Designing a minibinder for a bacterial cupin

The target is a bacterial mannose-6-phosphate isomerase-like protein of the cupin superfamily.

Target sequence: MKITSFICCIIISTGLWAQTKSAILDFEPDQNYDNILVKKVYTDAHTSTFMIWIKKNVKPHKHIKHTEQVLVLEGKASVQLNDKEIIVQKGDWVTIPEQTIHAVKVLSKIPLKVISVQTPEFKGEDRVFVE

Starting binder sequence: QFETYDEDKYELFPEFNTALYKAGESYYDKVKREVFEEFRAMVQAGASREELEAFLQEELEKVLSQ

Modelled complex:
């Protein structure tokens, strides 16, 4: 008697689009870029979270209808906040309320690497230059 | 997904927003999201800087003529 066993591995492609955990400290650029590289980590109607690498600078601007919160993971920068200038580095947390003028000048040889959380949902549309 | 910020193209939109905001906050709220969605789609489809500028100029004129 001949018994042929086929183990049929059904690969169920599940929609694993919603993550419960991300190893964000391990994220690294996977392409070349001149100044700013953005990775969308999560977004819904209430919030948007990005990982951002900045080599050079971000021009003075404000968000009219969004609060941004920034955690610095790597690098060092000068940050303008309205009339103030602050120095930020790894471990620093910056809250940028709506209508706050902000700019970045990277001071480190390595890129500034940050988590940026914007509330409410931010698609990139709510930027106004102030210079 | 990663996205390179192409300053030559993407900064055209904050310039457009600046013009809307100077014209009035109601203009800014009314149009910015819908115009941004089309602008971003044009960039992703490979639109030239000139095509993007023309699009934004048309949208600005529509808003300001009301």
């Amino acid at each position: 008697m001949k018994i042929t066993s086929f183990i049929c591995c059904i690969i169920i492609s599940t929609g694993l689009w919603a993550q419960t955990k991300s190893a964000i400290l391990d994220f690294e650029p996977d392409q070349n870029y001149d100044n700013i590289l953005v990775k969308k980590v999560y977004t819904d109607a209430h919030t948007s979270t990005f990982m951002i690498w900045i080599k050079k600078n971000v021009k003075p601007h404000k968000h009219i209808k969004h609060t941004e919160q920034v955690l610095v993971l790597e690098g060092k920068a000068s940050v303008q906040l309205n009339d103030k200038e602050i120095i930020v580095q790894k471990g620093d947390w910056v809250t940028i309320p709506e209508q706050t003028i902000h700019a970045v000048k990277v001071l480190s040889k390595i890129p500034l690497k940050v988590i940026s959380v914007q509330t409410p949902e931010f698609k990139g549309e709510d930027r106004v230059f102030v210079e | 997904q990663f996205e390179t910020y192409d300053e030559d193209k993407y900064e055209l939109f904050p310039e457009f927003n600046t013009a809307l905001y100077k014209a009035g906050e109601s203009y800014y709220d009314k149009v910015k999201r819908e115009v941004f969605e089309e602008f971003r789609a044009m960039v992703q489809a490979g639109a030239s800087r000139e095509e993007l500028e023309a699009f934004l100029q048309e949208e600005l004129e529509k808003v300001l003529s009301q």

All structures and binding changes described here are computed predictions, not measurements.

Round 1. Binder Glu3 pairs its backbone with target Val38, and binder Asn17 hydrogen bonds to the backbone of target Glu125 and Arg127. What happens with tyrosine in place of Glu3 and leucine in place of Asn17?

Prediction: The calculation strongly disfavors the pair, so the starting sequence remains the working design. No reliable pose emerges. Leucine cannot make asparagine's side-chain hydrogen bonds, which may matter, but either substitution could be responsible.

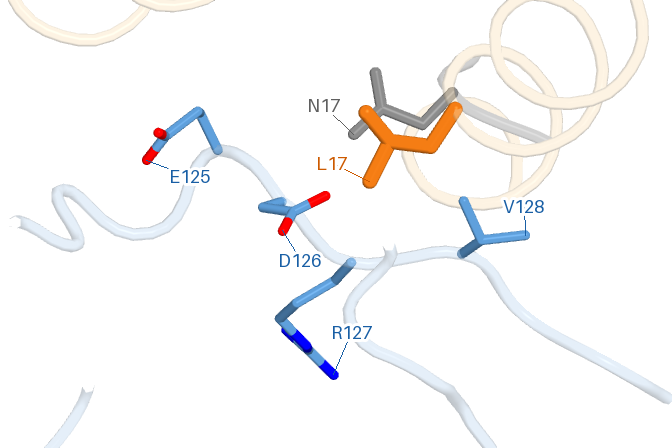
Leucine (orange) in place of Asn17 (gray), overlaid on the earlier pose beside target residues Glu125 through Val128 (blue). Throughout, dashed lines are the polar contacts of just the one model drawn; some don't hold up in repeat predictions, and the text doesn't count them.

Round 2. Binder Phe36, in the second helix, rests against target Lys123, Gly124 and Glu125. How does methionine in place of Phe36 fare?

Prediction: It is predicted to diminish binding and is dropped. The binder's placement is uncertain, but a flat ring may cover this target loop better than a flexible chain.

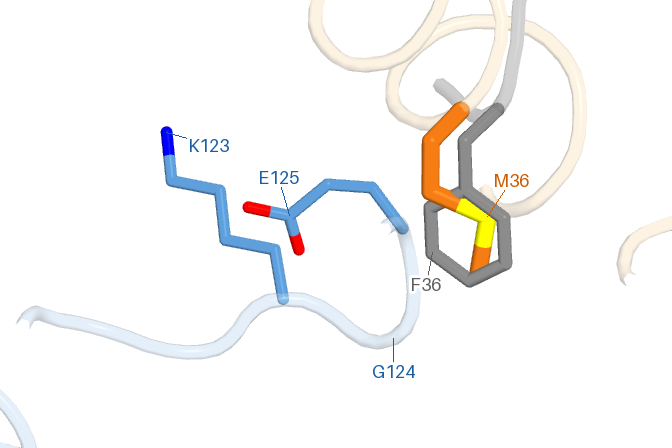
Methionine in place of Phe36, with target Lys123, Gly124 and Glu125.

Round 3. Binder Glu25 forms a salt bridge with target Lys65, while binder Arg33 forms one with target Glu125, close to the target's positive Lys123. What follows from lysine in place of both Glu25 and Arg33?

Prediction: Predicted affinity decreases sharply, and neither is kept. There is no dependable pose to inspect. Reversing the charge at position 25 could repel target Lys65, though the two effects cannot be separated.

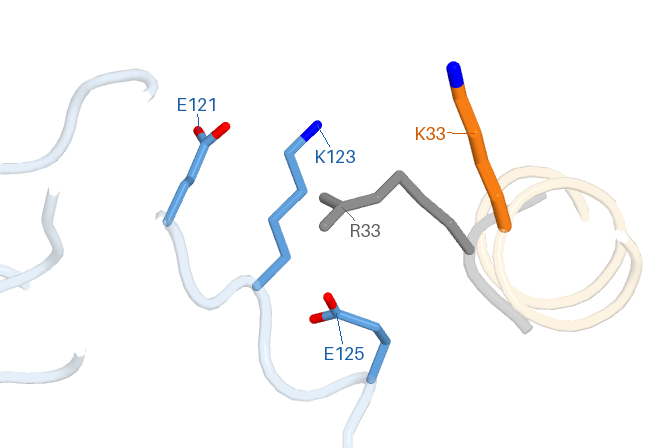
Lysine in place of Arg33, overlaid on the earlier pose near target Glu121, Lys123 and Glu125.

Round 4. Binder Pro14, in the first helix, lies against target Arg127 and Phe129. What does glycine in place of Pro14 do?

Prediction: It is predicted to boost binding greatly and enters the working design. Gly14 only grazes those residues, but the pose shifts. The binder's opening segment slides along a target strand, so binder Glu3 and Tyr5 now pair with the backbone of target Lys40 and Val38. Binder Phe2 leaves target Glu28, Asp30 and Leu37 for Ser22, Phe27 and Val41. Removing the rigid proline probably permits this rearrangement, giving the Phe2 ring less acidic surroundings.

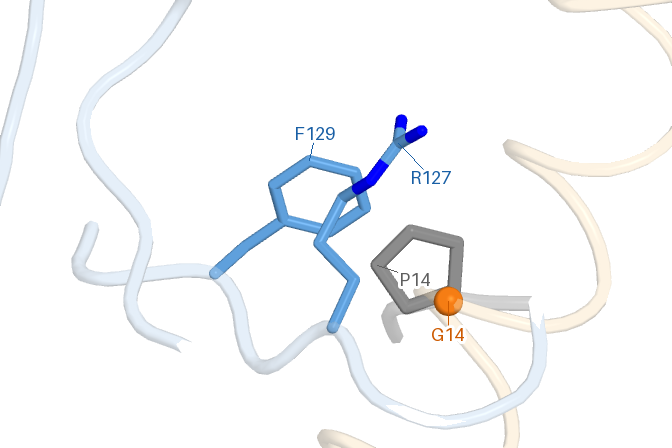
Glycine in place of Pro14, with target Arg127 and Phe129.

Round 5. Binder Glu7, in the first helix, now touches target Ile36 and forms a salt bridge with target Arg127. What is the effect of glutamine in place of Glu7?

Prediction: The variant comes out far behind in the prediction and is set aside. Gln7 touches target Ile36 and Val38, pairs with the Ile36 backbone and hydrogen bonds to Arg127, while binder Thr4 trades its bond to target Gln31 for one to Asp30. Losing the charge pair may be costly when nothing else compensates.

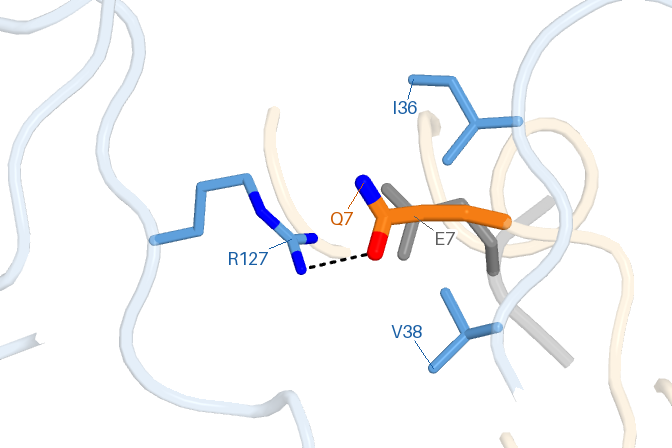
Glutamine in place of Glu7, with target Ile36, Val38 and Arg127.

Round 6. Binder Glu7 meets target Ile36 and Arg127, and binder Phe36 covers target Lys123 through Glu125. What about glutamine in place of Glu7 together with methionine in place of Phe36?

Prediction: By the model, this combination is much less likely to bind, and the working design stands. Met36 retains the ring's partners, but Gln7 hardly reaches the target. Methionine apparently does not make up for the missing salt bridge.

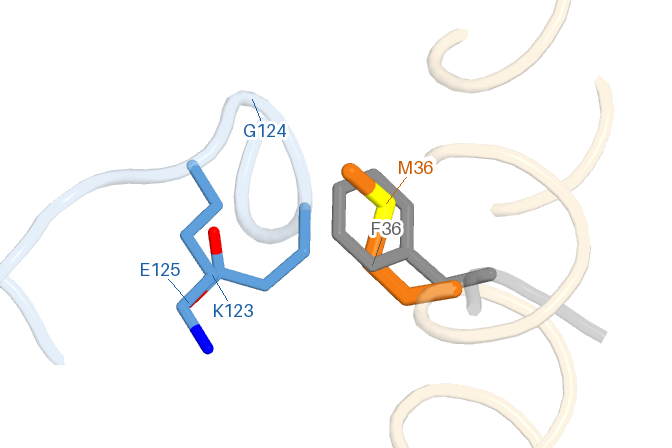
Methionine in place of Phe36, beside target Lys123 through Glu125.

Round 7. In the binder's first helix, Tyr10 touches target Gly124, while Tyr21 hydrogen bonds to target Lys62 and also leans on Ile64 and Val128. How do threonine in place of Tyr10 and phenylalanine in place of Tyr21 perform?

Prediction: They are heavily disfavored by the calculation and discarded. Thr10 contacts target Arg127. Phe21 keeps target Ile64 and Val128 but loses Lys62, suggesting a role for the tyrosine hydroxyl, although neither substitution is tested alone.

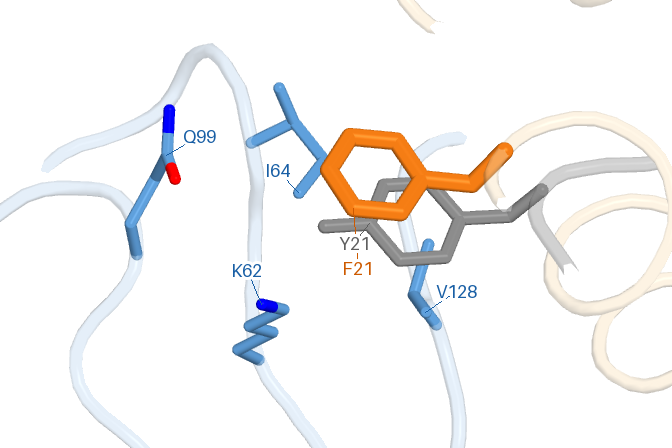
Phenylalanine in place of Tyr21, with target Lys62, Ile64, Gln99 and Val128.

Round 8. With Gly14 present, binder Phe36 still lies over target Lys123 through Glu125. What does methionine in place of Phe36 do by itself in this setting?

Prediction: Predicted affinity decreases, so phenylalanine stays. Met36 touches the same residues, and binder Phe2 even gains target Ile24. The contacts do not explain the loss, though it agrees with round 2.

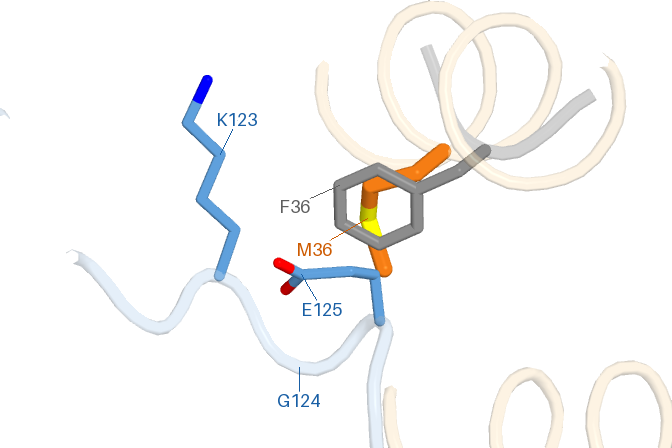
Methionine in place of Phe36, alongside target Lys123, Gly124 and Glu125.

Round 9. Binder Glu3 holds target Lys40 through backbone pairing, packing and a salt bridge. What results from tryptophan in place of Glu3?

Prediction: The substitution is predicted to diminish binding greatly and is not retained. Trp3 pairs with target Val38, returning the opening segment to its starting alignment, and binder Phe2 loses target Ser22, Phe27 and Val41. Glutamate's attraction to Lys40 probably helps set the alignment.

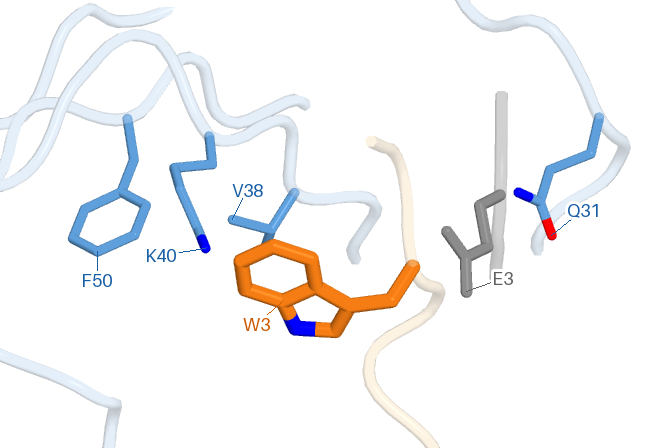
Tryptophan in place of Glu3, with the old binder overlaid on the new pose near target Gln31, Val38, Lys40 and Phe50.

Round 10. Binder Tyr10 touches target Gly124, and binder Glu11 contacts target Phe129 and forms a salt bridge with target Lys59. What happens with threonine in place of Tyr10 and tryptophan in place of Glu11?

Prediction: Predicted affinity decreases steeply, leaving the working design unchanged. Thr10 still reaches Gly124, and Trp11 spreads over target Val58, Lys59, His61, Arg127 and Phe129. However, the salt bridge disappears and binder Thr4 loses its hydrogen bond to target Gln31. Those losses may contribute, as may Thr10, which also appears in round 7.

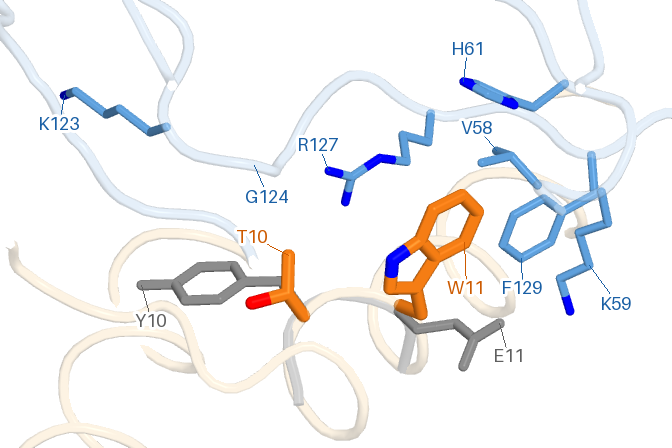
Tryptophan in place of Glu11 and threonine in place of Tyr10, with target residues including Lys59, Gly124, Arg127 and Phe129.

Round 11. Binder Glu3 pairs with target Lys40, and binder Phe36 sits on target Lys123 through Glu125. How do tyrosine in place of Glu3 and asparagine in place of Phe36 fare?

Prediction: The pair comes out far behind in the prediction and is dropped. Tyr3 merely brushes target Val38 through Lys40, and Asn36 keeps only target Glu125. Two separate attachment points seem to loosen at once.

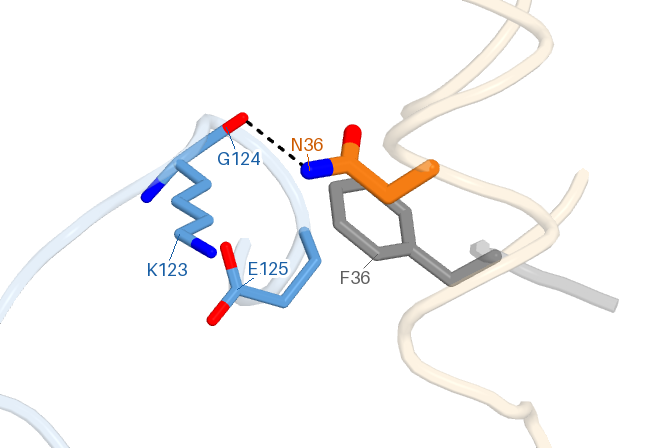
Asparagine in place of Phe36, with target Lys123, Gly124 and Glu125.

Round 12. Binder Asn17 hydrogen bonds to the backbone of target Arg127, and binder Glu37 forms a salt bridge with target Lys123. What follows from threonine in place of Asn17 and aspartate in place of Glu37?

Prediction: Predicted affinity is essentially unchanged, and the working design stays. Thr17 preserves the hydrogen bond, while the shorter Asp37 has no lasting contact. That salt bridge may be dispensable, or offset by new bonds from binder Tyr28 to target Asp126 and Arg127.

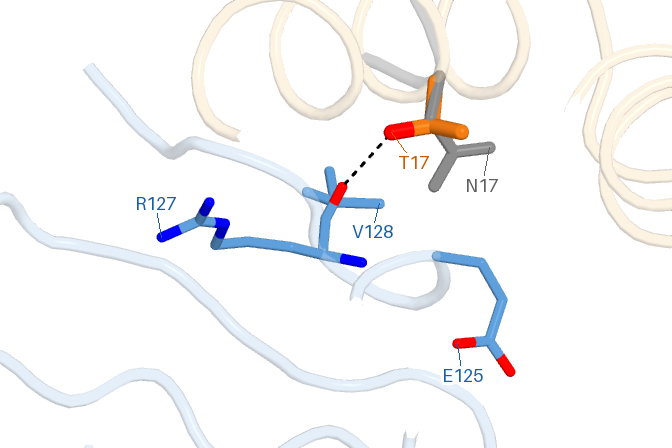
Threonine in place of Asn17, with target Glu125, Arg127 and Val128.

Round 13. Binder Val31, in the second helix, makes no consistent contact with the target. What does threonine in place of Val31 do?

Prediction: The variant is less likely to bind, by the model, and is not kept. Thr31 also stays off the target, and the scattered changes elsewhere offer no clear explanation. A polar group here might disturb the binder's own packing.

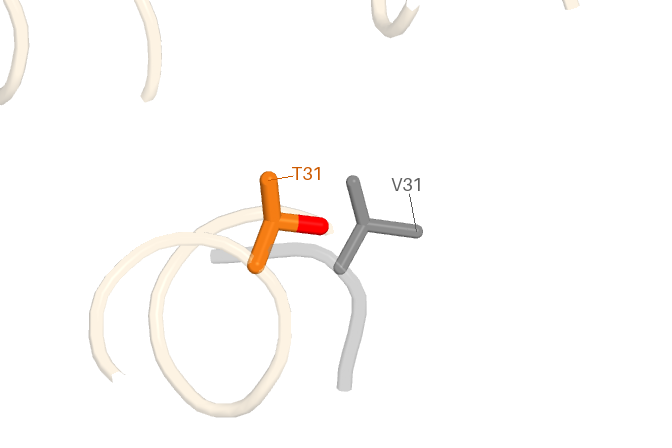
Threonine in place of Val31, with no target residue near enough to show.

Round 14. Binder Phe2 nestles among target residues including Phe27, Val41 and Met51. Binder Tyr5 pairs with target Val38 and touches Lys40 and Gly124. What about tyrosine in place of Phe2 and methionine in place of Tyr5?

Prediction: The calculation strongly disfavors the pair, and neither carries forward. The opening segment slips back to its starting alignment, with Met5 pairing with target Ile36. Tyr2 bonds to the backbone of target Glu28 and lies against Leu37 and Trp53, among others. Its hydroxyl may suit the nonpolar site poorly, but losing the Tyr5 ring could matter too.

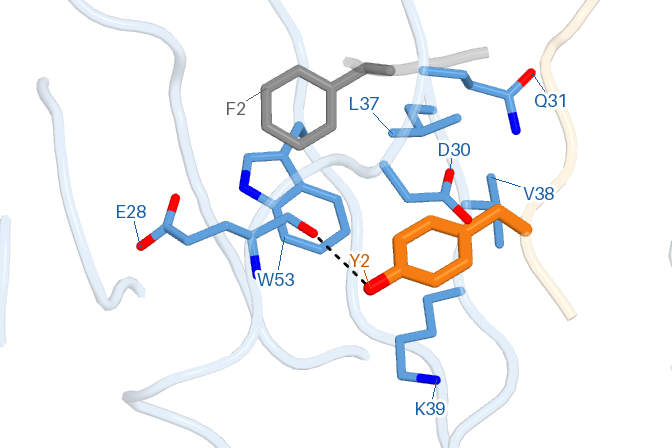
Tyrosine in place of Phe2, with the old binder overlaid on the new pose near target Glu28, Asp30, Leu37, Lys39 and Trp53.

Round 15. Binder Gln1 grazes target Phe27, and binder Arg40, in the second helix, lies against the similarly charged target Lys123. What results from phenylalanine in place of Gln1 and tryptophan in place of Arg40?

Prediction: Together they are predicted to diminish binding greatly and are discarded. Neither ring settles on the target, and binder Phe2 loses target Ser22 and Met51. The added bulk seems to find no partner, though which position costs more is unknown.

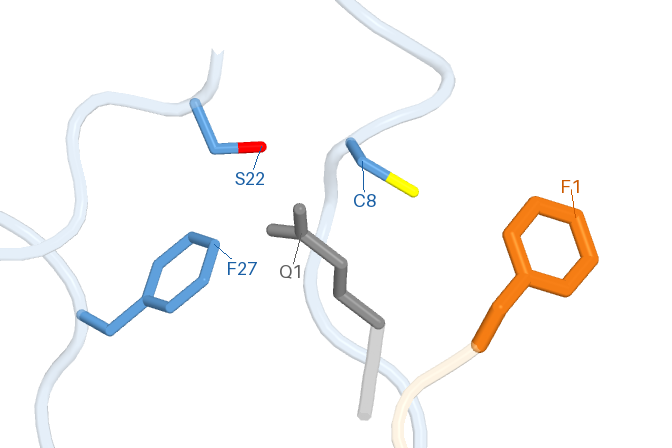
Phenylalanine in place of Gln1, with target Cys8, Ser22 and Phe27.

Round 16. Binder Glu7 touches target Ile36 and pairs its charge with target Arg127, while binder Arg40 adjoins target Lys123. What happens with glutamine in place of Glu7 and asparagine in place of Arg40?

Prediction: The pair comes out ahead in the prediction, and both join the working design. Gln7 touches target Val38 and hydrogen bonds to Arg127, while Asn40 only skims Lys123. Binder Tyr5 gains target Phe50 and a bond to the Lys123 backbone, and binder Phe2 gains target Ile24, although binder Glu11 loses its salt bridge to target Lys59. Since Gln7 alone is disfavored in round 5, Asn40 makes the difference in this combination, perhaps by easing charge repulsion without the bulk of round 15's tryptophan. Asn40 alone is untested.

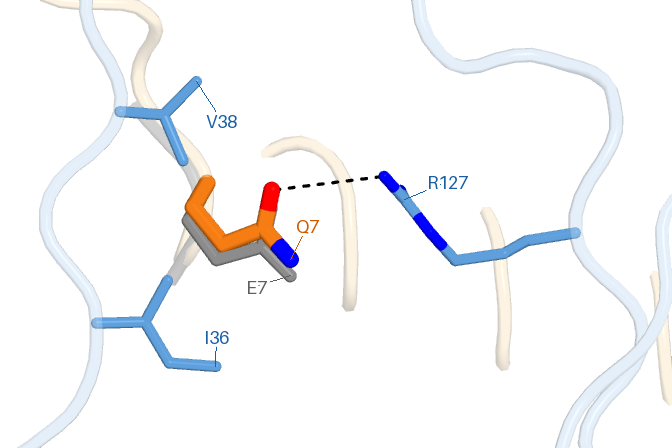
Glutamine in place of Glu7, beside target Ile36, Val38 and Arg127.

The best design overall has glycine in place of Pro14, glutamine in place of Glu7 and asparagine in place of Arg40. It comes out far ahead of the start in the prediction, with a confidently modelled interface.

Final binder sequence: QFETYDQDKYELFGEFNTALYKAGESYYDKVKREVFEEFNAMVQAGASREELEAFLQEELEKVLSQ

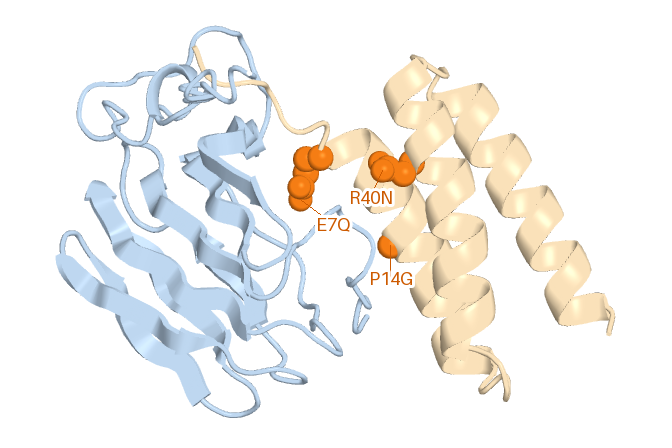
The whole final complex, with the target pale blue, the binder pale orange and side chains that differ from the start as orange spheres.

The predictions favor a binder whose opening segment pairs with the target strand from Val38 to Lys40. That segment offers a nonpolar ring at position 2 for target Ile24, Phe27, Val41 and Met51, an acid at 3 for target Lys40, a hydrogen-bonding threonine at 4 and a tyrosine at 5. Glycine at binder position 14 appears to permit this alignment.

Along the helices, the favored binder has a hydrogen-bonding side chain at 17 for the target Arg127 backbone, tyrosines at 10 and 21, and phenylalanine at 36 over target Lys123 through Glu125. A small neutral residue at 40 is favored together with glutamine at 7. Binder Asp29 and Lys32 complement target Lys65 and Asp126, though neither is varied.

The predictions argue against tryptophan at binder position 3, methionine at 36, threonine at 31 and glutamine at 7 on its own. Less directly, paired substitutions caution against a hydroxyl on the ring at 2, a positive charge at 25 and large aromatic side chains at 1, 11 or 40.